# Side-chain swaps in a nanobody against a KTSC domain-containing protein

The target, a KTSC domain-containing protein from Gammaproteobacteria: MANSTHGLTDMCIEIYYESDPIMGVNTSYDLNGKRHYDFFSSLYLFNVWASFEFSNSELIEVTNNNYHQLVEQGKI

The starting nanobody: QVQLQESGGGLVQPGGSLTLSCAASGYISNNGNIGWFRQAPGKENEGVAAIQIGNGITTYADSVKGRFTISRDNAKDTVYLRMNSLKPEDTAIYYCASRRGFGFRRELYEYWGQGTQVTVSS

Folding the sequences together gives this model.
Amino acid sequence: MANSTHGLTDMCIEIYYESDPIMGVNTSYDLNGKRHYDFFSSLYLFNVWASFEFSNSELIEVTNNNYHQLVEQGKI
Amino acid sequence: QVQLQESGGGLVQPGGSLTLSCAASGYISNNGNIGWFRQAPGKENEGVAAIQIGNGITTYADSVKGRFTISRDNAKDTVYLRMNSLKPEDTAIYYCASRRGFGFRRELYEYWGQGTQVTVSS
Repeated sequence: MANSTHGLTDMCIEIYYESDPIMGVNTSYDLNGKRHYDFFSSLYLFNVWASFEFSNSELIEVTNNNYHQLVEQGKI
Repeated sequence: QVQLQESGGGLVQPGGSLTLSCAASGYISNNGNIGWFRQAPGKENEGVAAIQIGNGITTYADSVKGRFTISRDNAKDTVYLRMNSLKPEDTAIYYCASRRGFGFRRELYEYWGQGTQVTVSS
């Protein structure tokens, strides 16, 4: 193993995010049975964070089209 | 169903302070948020502040940062908006609204109150 910290952050997870031009990027994701929330002032910073911390993650934008389904499925 | 009732609006002089209340009834998810929105005459509805119910994380529009504070009384199911250093530009009908999840996109708020008028005038 080249890096134990990197291995902990390589878990495959779904990261849900909602981007707003004024308020920034709000995220949520489940890790180890606990829901986590993070905030980023821009989409650029969010993408940088996700690529370094969760390189195997799926990034899923919350939009008007998928919001209700995601809530019903307990994903957000 | 969630029902929301705003109170605390009124007339105030520039530089003054006012606290709005949002009383909530019905089920509110721990992963939801309550936000404040405002609509001035001839303007579009805009977000002001929001608080996440389960963890207390708060978010503010840039135009009110440092002047407004959102808070929640967990025992009373009431959310407050403390507005300091009020300006004529803050004149609007203020609405509280609730949604699941935490973002601030107006389209995703499911339940809305009736609104309370805030007027900032000398």

The site spans a strand surface (Glu18, Asn26, Arg35, Tyr37, Phe39), neighbouring loops (Met23, Val62 to Asn64, Ile76) and a helix (Tyr67, Val71). The nanobody initially engages it mainly through CDR3. Residues are numbered sequentially along each chain, without an antibody numbering scheme.

All structures and binding outcomes here are computational predictions, not measurements. Each design is compared with the baseline, the best sequence up to that point. Swapped residues always belong to the nanobody.

## Glu110Ile

Glu110 in CDR3 only grazes the target's Tyr67 and His68. Replacing it with isoleucine gives a predicted loss, with no reliable binding pose. Such marginal contacts do not explain the result.

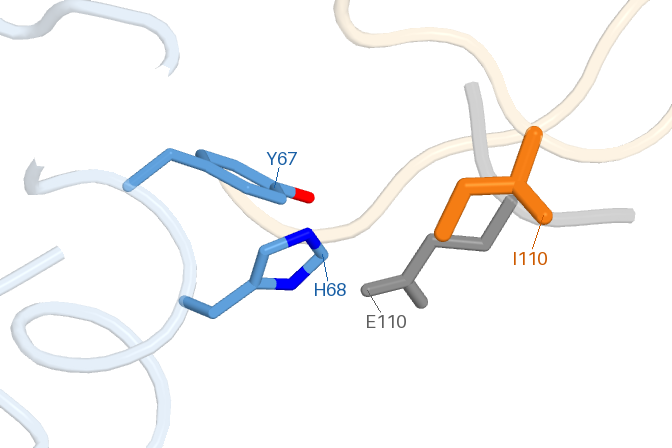
Glu110Ile beside target Tyr67 and His68, with the old side chain gray, the new one orange and target residues blue. Each close-up shows one of several predicted models, with close polar atoms joined by dashes; the description keeps to bonds found in a majority of the models.

## Asn31His

In CDR1, Asn31 hydrogen-bonds to the backbone of target Ile76. Histidine brings a predicted loss, and the nanobody is no longer placed with confidence. The bulkier ring may be unable to reproduce the amide's bond.

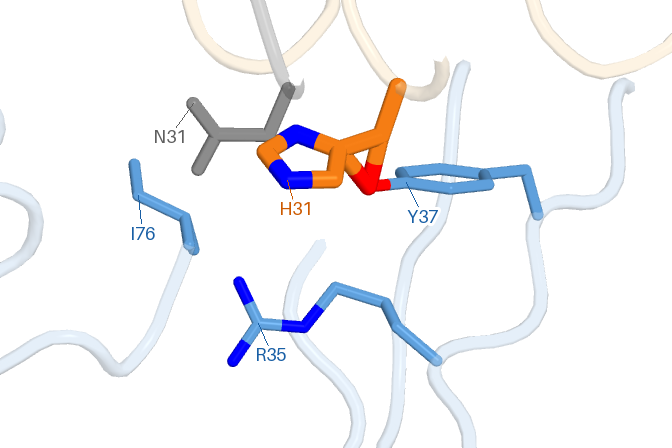
Asn31His with target Arg35, Tyr37 and Ile76.

## Arg99Ser + Phe102His + Arg105Leu + Leu108Val

In CDR3, Arg99 forms a salt bridge with target Glu18, while Arg105 hydrogen-bonds to Glu18 and Val62. Phe102 lies against the target's Asn26 to Ser28 and Tyr37, and Leu108 against Asn64 and Tyr67. Together the swaps produce a predicted loss. No dependable pose emerges, perhaps because positive charge and hydrophobic surface are removed at once.

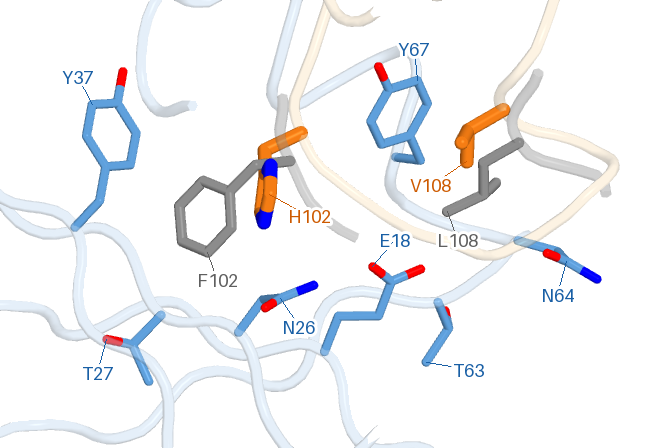
Phe102His and Leu108Val with target Glu18, Asn26, Tyr37, Asn64 and Tyr67.

## Phe104Leu

Phe104 in CDR3 rests on target Met23 and hydrogen-bonds to Glu18 through its own backbone. The result with leucine is a predicted loss. The pose becomes uncertain, suggesting that hydrophobic character alone is insufficient here.

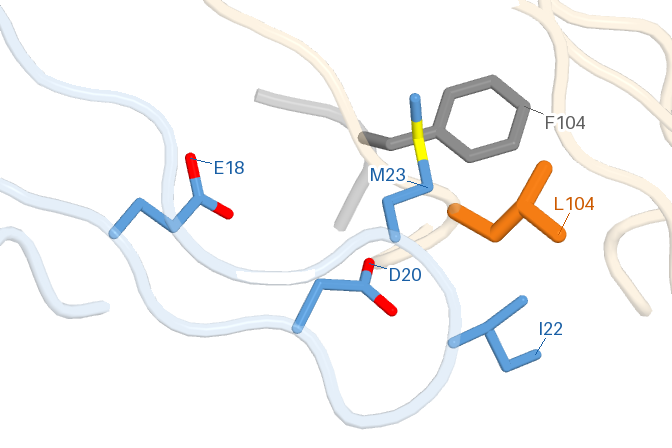
Phe104Leu with target Glu18, Asp20, Ile22 and Met23.

## Gly103Pro

Gly103 in CDR3 brushes the target's Glu18 and Asn26. Proline leads to a predicted loss and no convincing pose. Its ring restricts the backbone and removes an amide hydrogen, which may disturb the loop's shape.

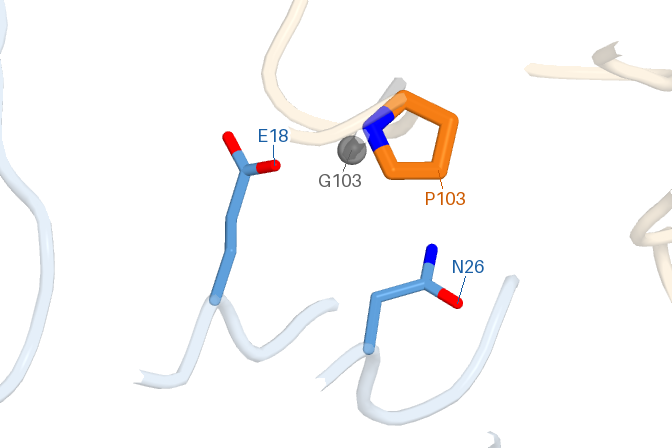
Gly103Pro near target Glu18 and Asn26.

## Glu107His

Glu107 in CDR3 leans on target Asn64. A predicted loss follows the swap to histidine. The binding arrangement is unresolved, so the cause remains unclear.

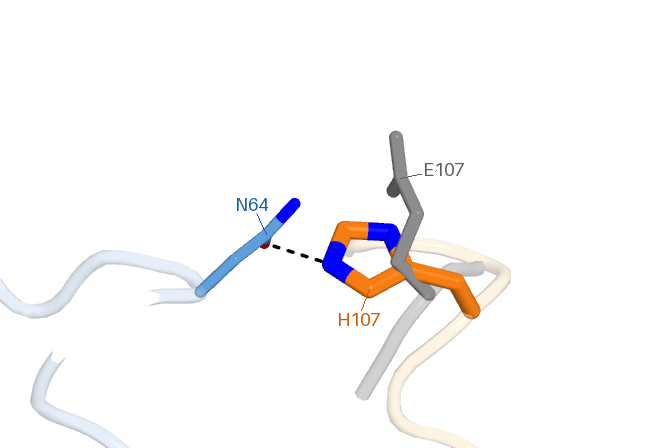
Glu107His beside target Asn64.

## Leu108Phe

Leu108 contacts the target's Asn64 and Tyr67. Phenylalanine yields a predicted gain and becomes part of the baseline. The ring keeps both partners and also reaches Glu18, Val62 and Thr63. It probably fills the space between strand, loop and helix more fully, outweighing some packing lost at nanobody Thr59 and Phe102.

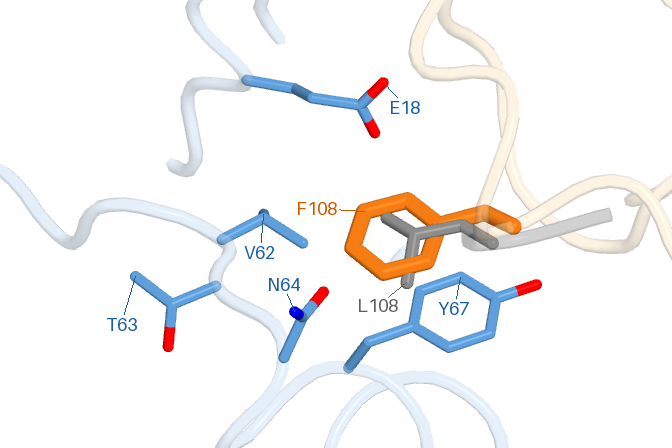
Leu108Phe among target Glu18, Val62, Thr63, Asn64 and Tyr67.

## Gln52Ala

Gln52 in CDR2 makes only glancing contact with target Tyr37. With alanine, predicted binding is essentially unchanged, and the baseline stands. Alanine has no lasting target contact, but nanobody Asn55 settles against Tyr37, possibly compensating for a modest contribution.

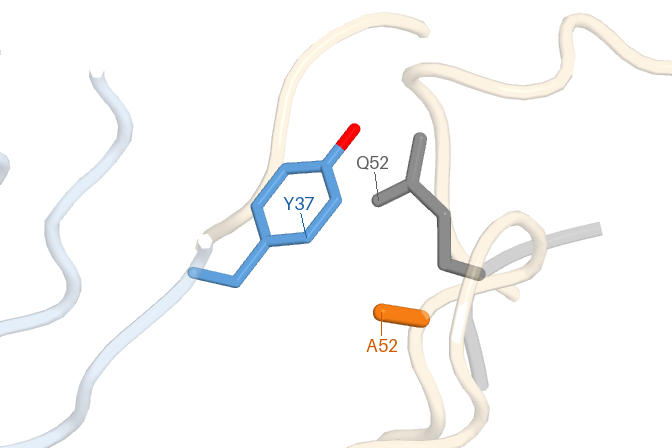
Gln52Ala beside target Tyr37.

## Phe104Leu on the Phe108 baseline

Phe104 now touches target Phe39 as well as Met23, and retains its backbone bond to Glu18. Leucine again registers a predicted loss. It keeps Met23 but gives up Phe39 and the hydrogen bond, so it seems to seat this stretch of CDR3 less well.

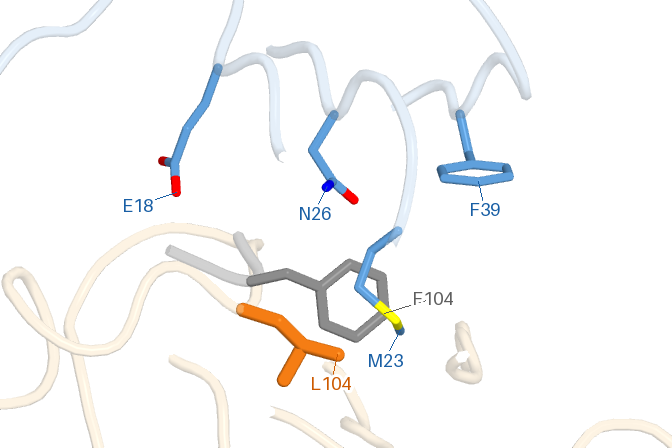
Phe104Leu with target Glu18, Met23, Asn26 and Phe39.

## Asn31Arg + Ile57Phe + Arg99Ile + Phe108Trp

Asn31 now skims target Ile76, and Ile57 in CDR2 has no persistent partner. Arg99 pairs with Glu18, while Phe108 occupies the patch from Glu18 to Tyr67. The combination is a predicted loss.

Phe57 gains packing on the target's Tyr37 to Phe39, and Trp108 keeps its patch and adds a hydrogen bond to Asn64. However, Ile99 trades the salt bridge for contact with Tyr67, Arg31 approaches the like-charged target Arg35, and nanobody Arg100 leaves the helix. These costs may outweigh the added packing, though no swap is isolated.

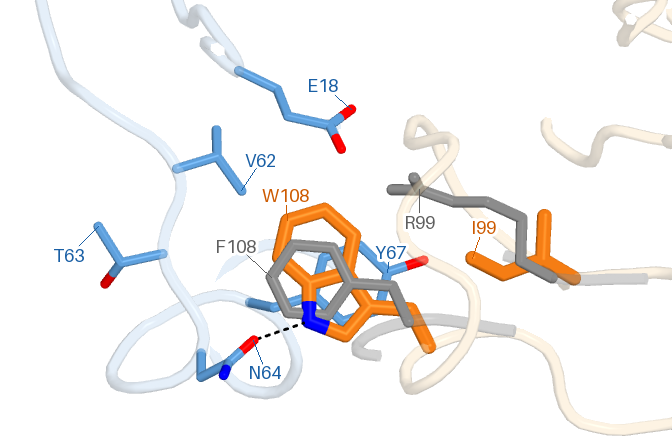
Phe108Trp and Arg99Ile with target Glu18, Val62, Thr63, Asn64 and Tyr67.

## Asn55Gln

Asn55 in CDR2 scarcely reaches target Tyr37. Lengthening it to glutamine produces a predicted gain, which is carried forward. Gln55 lies against Tyr37 and hydrogen-bonds to the backbone of Arg35, presumably because the extra methylene brings its amide within range. Nearby, nanobody Gln52 gains a hydrogen bond to Tyr37, and Ile57 meets Phe39.

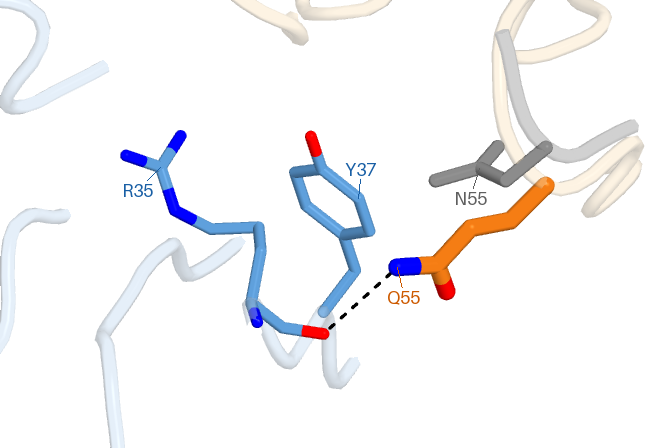
Asn55Gln with target Arg35 and Tyr37.

## Asn30Ser + Arg100Lys + Phe104Val + Arg105Lys

Asn30 in CDR1 has no stable target contact. Arg100 in CDR3 touches target Val71 and bonds through its backbone to Tyr67. Phe104 covers Asp20, Met23, Asn26 and Phe39, while Arg105 contacts Glu18 and Ser19 and bonds to the Val62 backbone. This set delivers a predicted gain, and all four swaps enter the baseline.

Val104 packs against Met23 and Asn26, and its backbone hydrogen-bonds to Glu18 and Asn26. Lys105 exchanges the Val62 bond for one from its own backbone to Glu18. Lys100 retains only Val71, and Ser30 stays uninvolved. Valine, which favors extended backbones more than leucine does, may align the loop with the target's strands, but the credit belongs to the group.

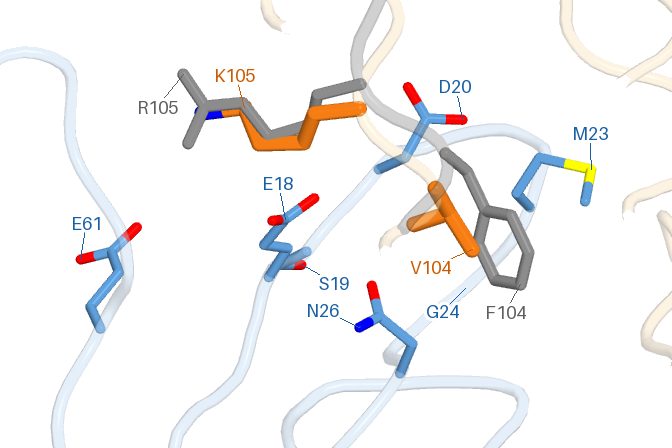
Phe104Val and Arg105Lys with target Glu18, Ser19, Asp20, Met23 and Asn26.

## Thr58Asn

Thr58 in CDR2 lies at the edge of contact with target Phe39. Asparagine causes a large predicted loss. It has no steady partner, nanobody Ile57 and Phe102 both leave Phe39, and Val104 loses its bond to Asn26. Other contacts form, so the size of the loss is hard to explain, but threonine may support the shape of CDR2.

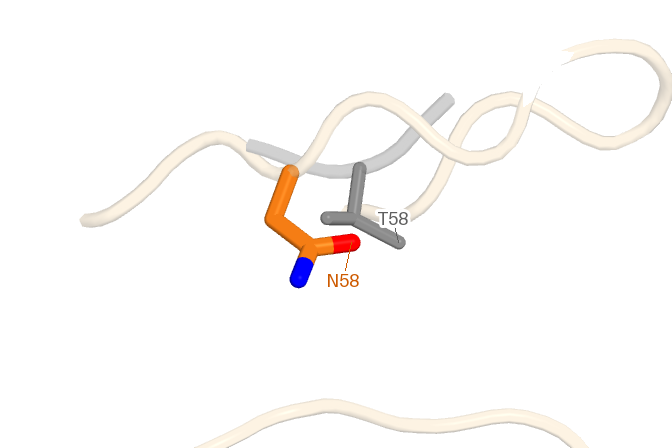
Thr58Asn, with no target residue near enough to be drawn.

## Thr58Leu + Thr59Phe + Gly103Arg + Phe108Leu

In CDR2, Thr58 borders target Phe39 and Thr59 rests on it. Gly103 sits near Glu18 and Asn26, and Phe108 fills its patch beside Tyr67. The outcome is a large predicted loss, without a trustworthy pose. Reversing the favorable swap at 108 probably contributes, as may replacing Thr58 and crowding the glycine site.

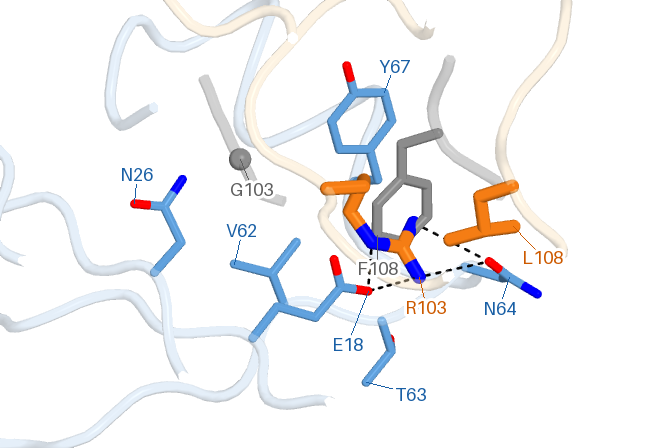
Gly103Arg and Phe108Leu with target Glu18, Asn26, Val62, Asn64 and Tyr67.

## Gln52Leu

Gln52 now both packs against and hydrogen-bonds to target Tyr37. Leucine incurs a predicted loss. It preserves the packing but cannot make the bond, and nanobody Gln55 and Ile57 lose their holds on Arg35 and Phe39. Since alanine was tolerated earlier, the amide may matter mainly once Gln55 is present.

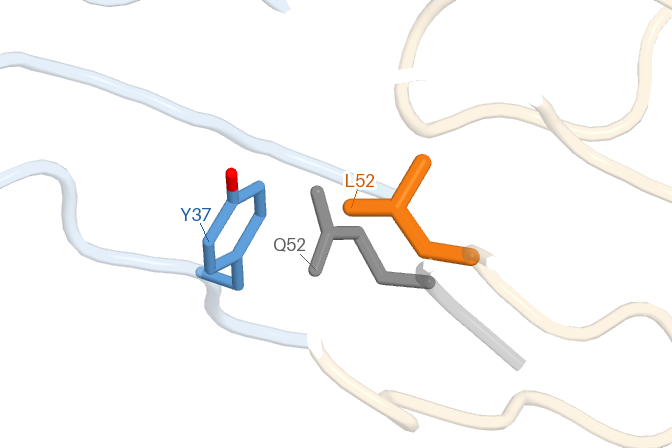
Gln52Leu beside target Tyr37.

## Thr58Val + Phe102Ser + Val104Leu + Phe108Ser

Thr58 borders target Phe39, and Phe102 lies across Tyr37 and Phe39. Val104 engages Glu18, Met23 and Asn26, while Phe108 spans Glu18 to Tyr67. A large predicted loss results, and no credible pose remains. Replacing both aromatic rings with serine plausibly removes essential packing, although the other swaps may share responsibility.

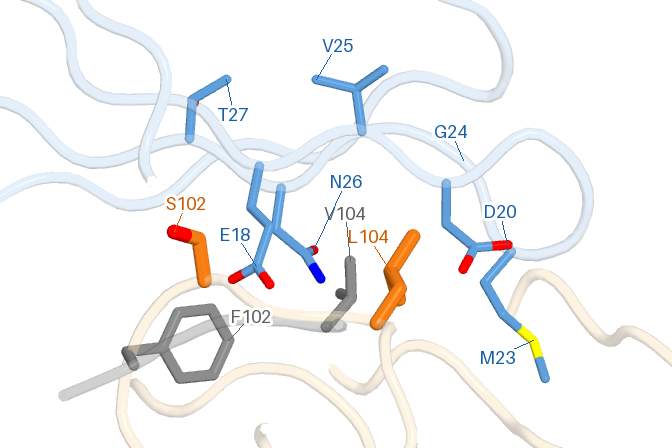
Val104Leu and Phe102Ser with target Glu18, Asp20, Met23, Asn26 and Thr27.

## Asn31Lys + Thr59Arg + Gly101Ser + Phe108Leu

Asn31 rests on target Ile76 and Thr59 on Phe39. Gly101 in CDR3 lightly touches Tyr67, Val71 and Ile76, and Phe108 holds its usual patch. These swaps amount to a predicted loss.

Arg59 adds hydrogen bonds to the target's Met23 and Asn26, and Ser101 bonds to Tyr67 through its backbone and contacts Ile76. Yet Lys31 places positive charge near Arg35, and Leu108 retreats to Asn64 and Tyr67. Repulsion and reduced packing probably outweigh the new bonds.

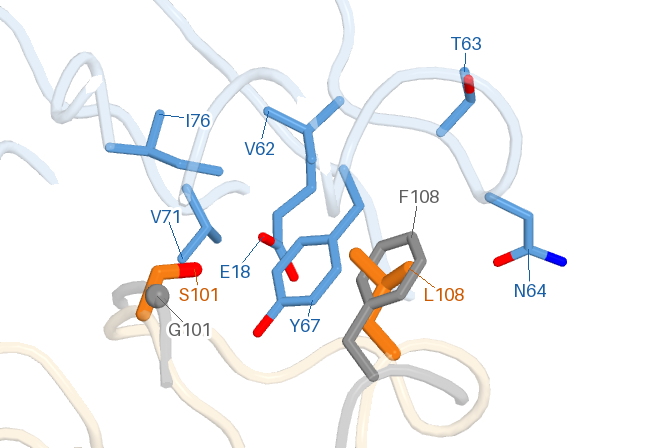
Phe108Leu and Gly101Ser with target Glu18, Asn64, Tyr67, Val71 and Ile76.

## What the target wants from a binder

The best design carries Asn30Ser + Asn55Gln + Arg100Lys + Phe104Val + Arg105Lys + Leu108Phe. It shows a large predicted gain over the start, with a confidently modelled interface.

Its sequence: QVQLQESGGGLVQPGGSLTLSCAASGYISSNGNIGWFRQAPGKENEGVAAIQIGQGITTYADSVKGRFTISRDNAKDTVYLRMNSLKPEDTAIYYCASRKGFGVKREFYEYWGQGTQVTVSS

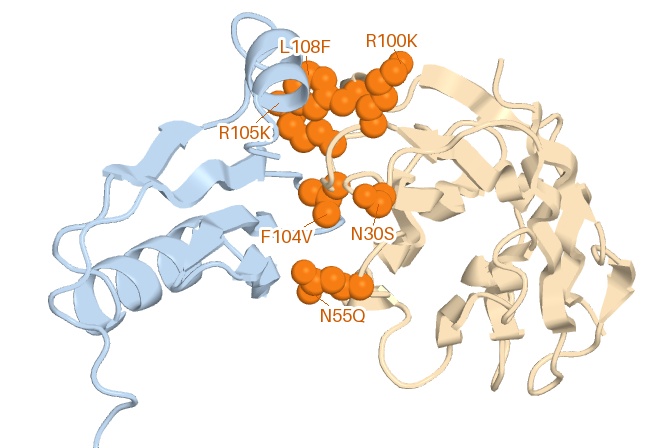
The final complex, with the target pale blue, the nanobody pale orange and side chains that differ from the start as orange spheres.

In CDR3, the predictions favor phenylalanine at 108, between the target's Glu18, Val62 to Asn64 and Tyr67. The best design also keeps aromatic Phe102 on Tyr37 and Phe39, and positively charged Arg99 paired with Glu18. Val104 and Lys105 provide backbone bonds to the strands while Lys100 touches Val71, although these residues were only introduced as a group.

In CDR2, the predictions favor glutamines at 52 and 55, long and polar enough to bond with target Tyr37 and the Arg35 backbone. Ile57 and Thr59 pack on Phe39, and Thr58 is best retained despite its slight contact.

They disfavor leucine at 104, proline at 103, histidine at 31 or 107, and isoleucine at 110. On evidence from combined swaps only, positive charge at 31, near target Arg35, and removal of the Glu18 salt bridge are also best avoided.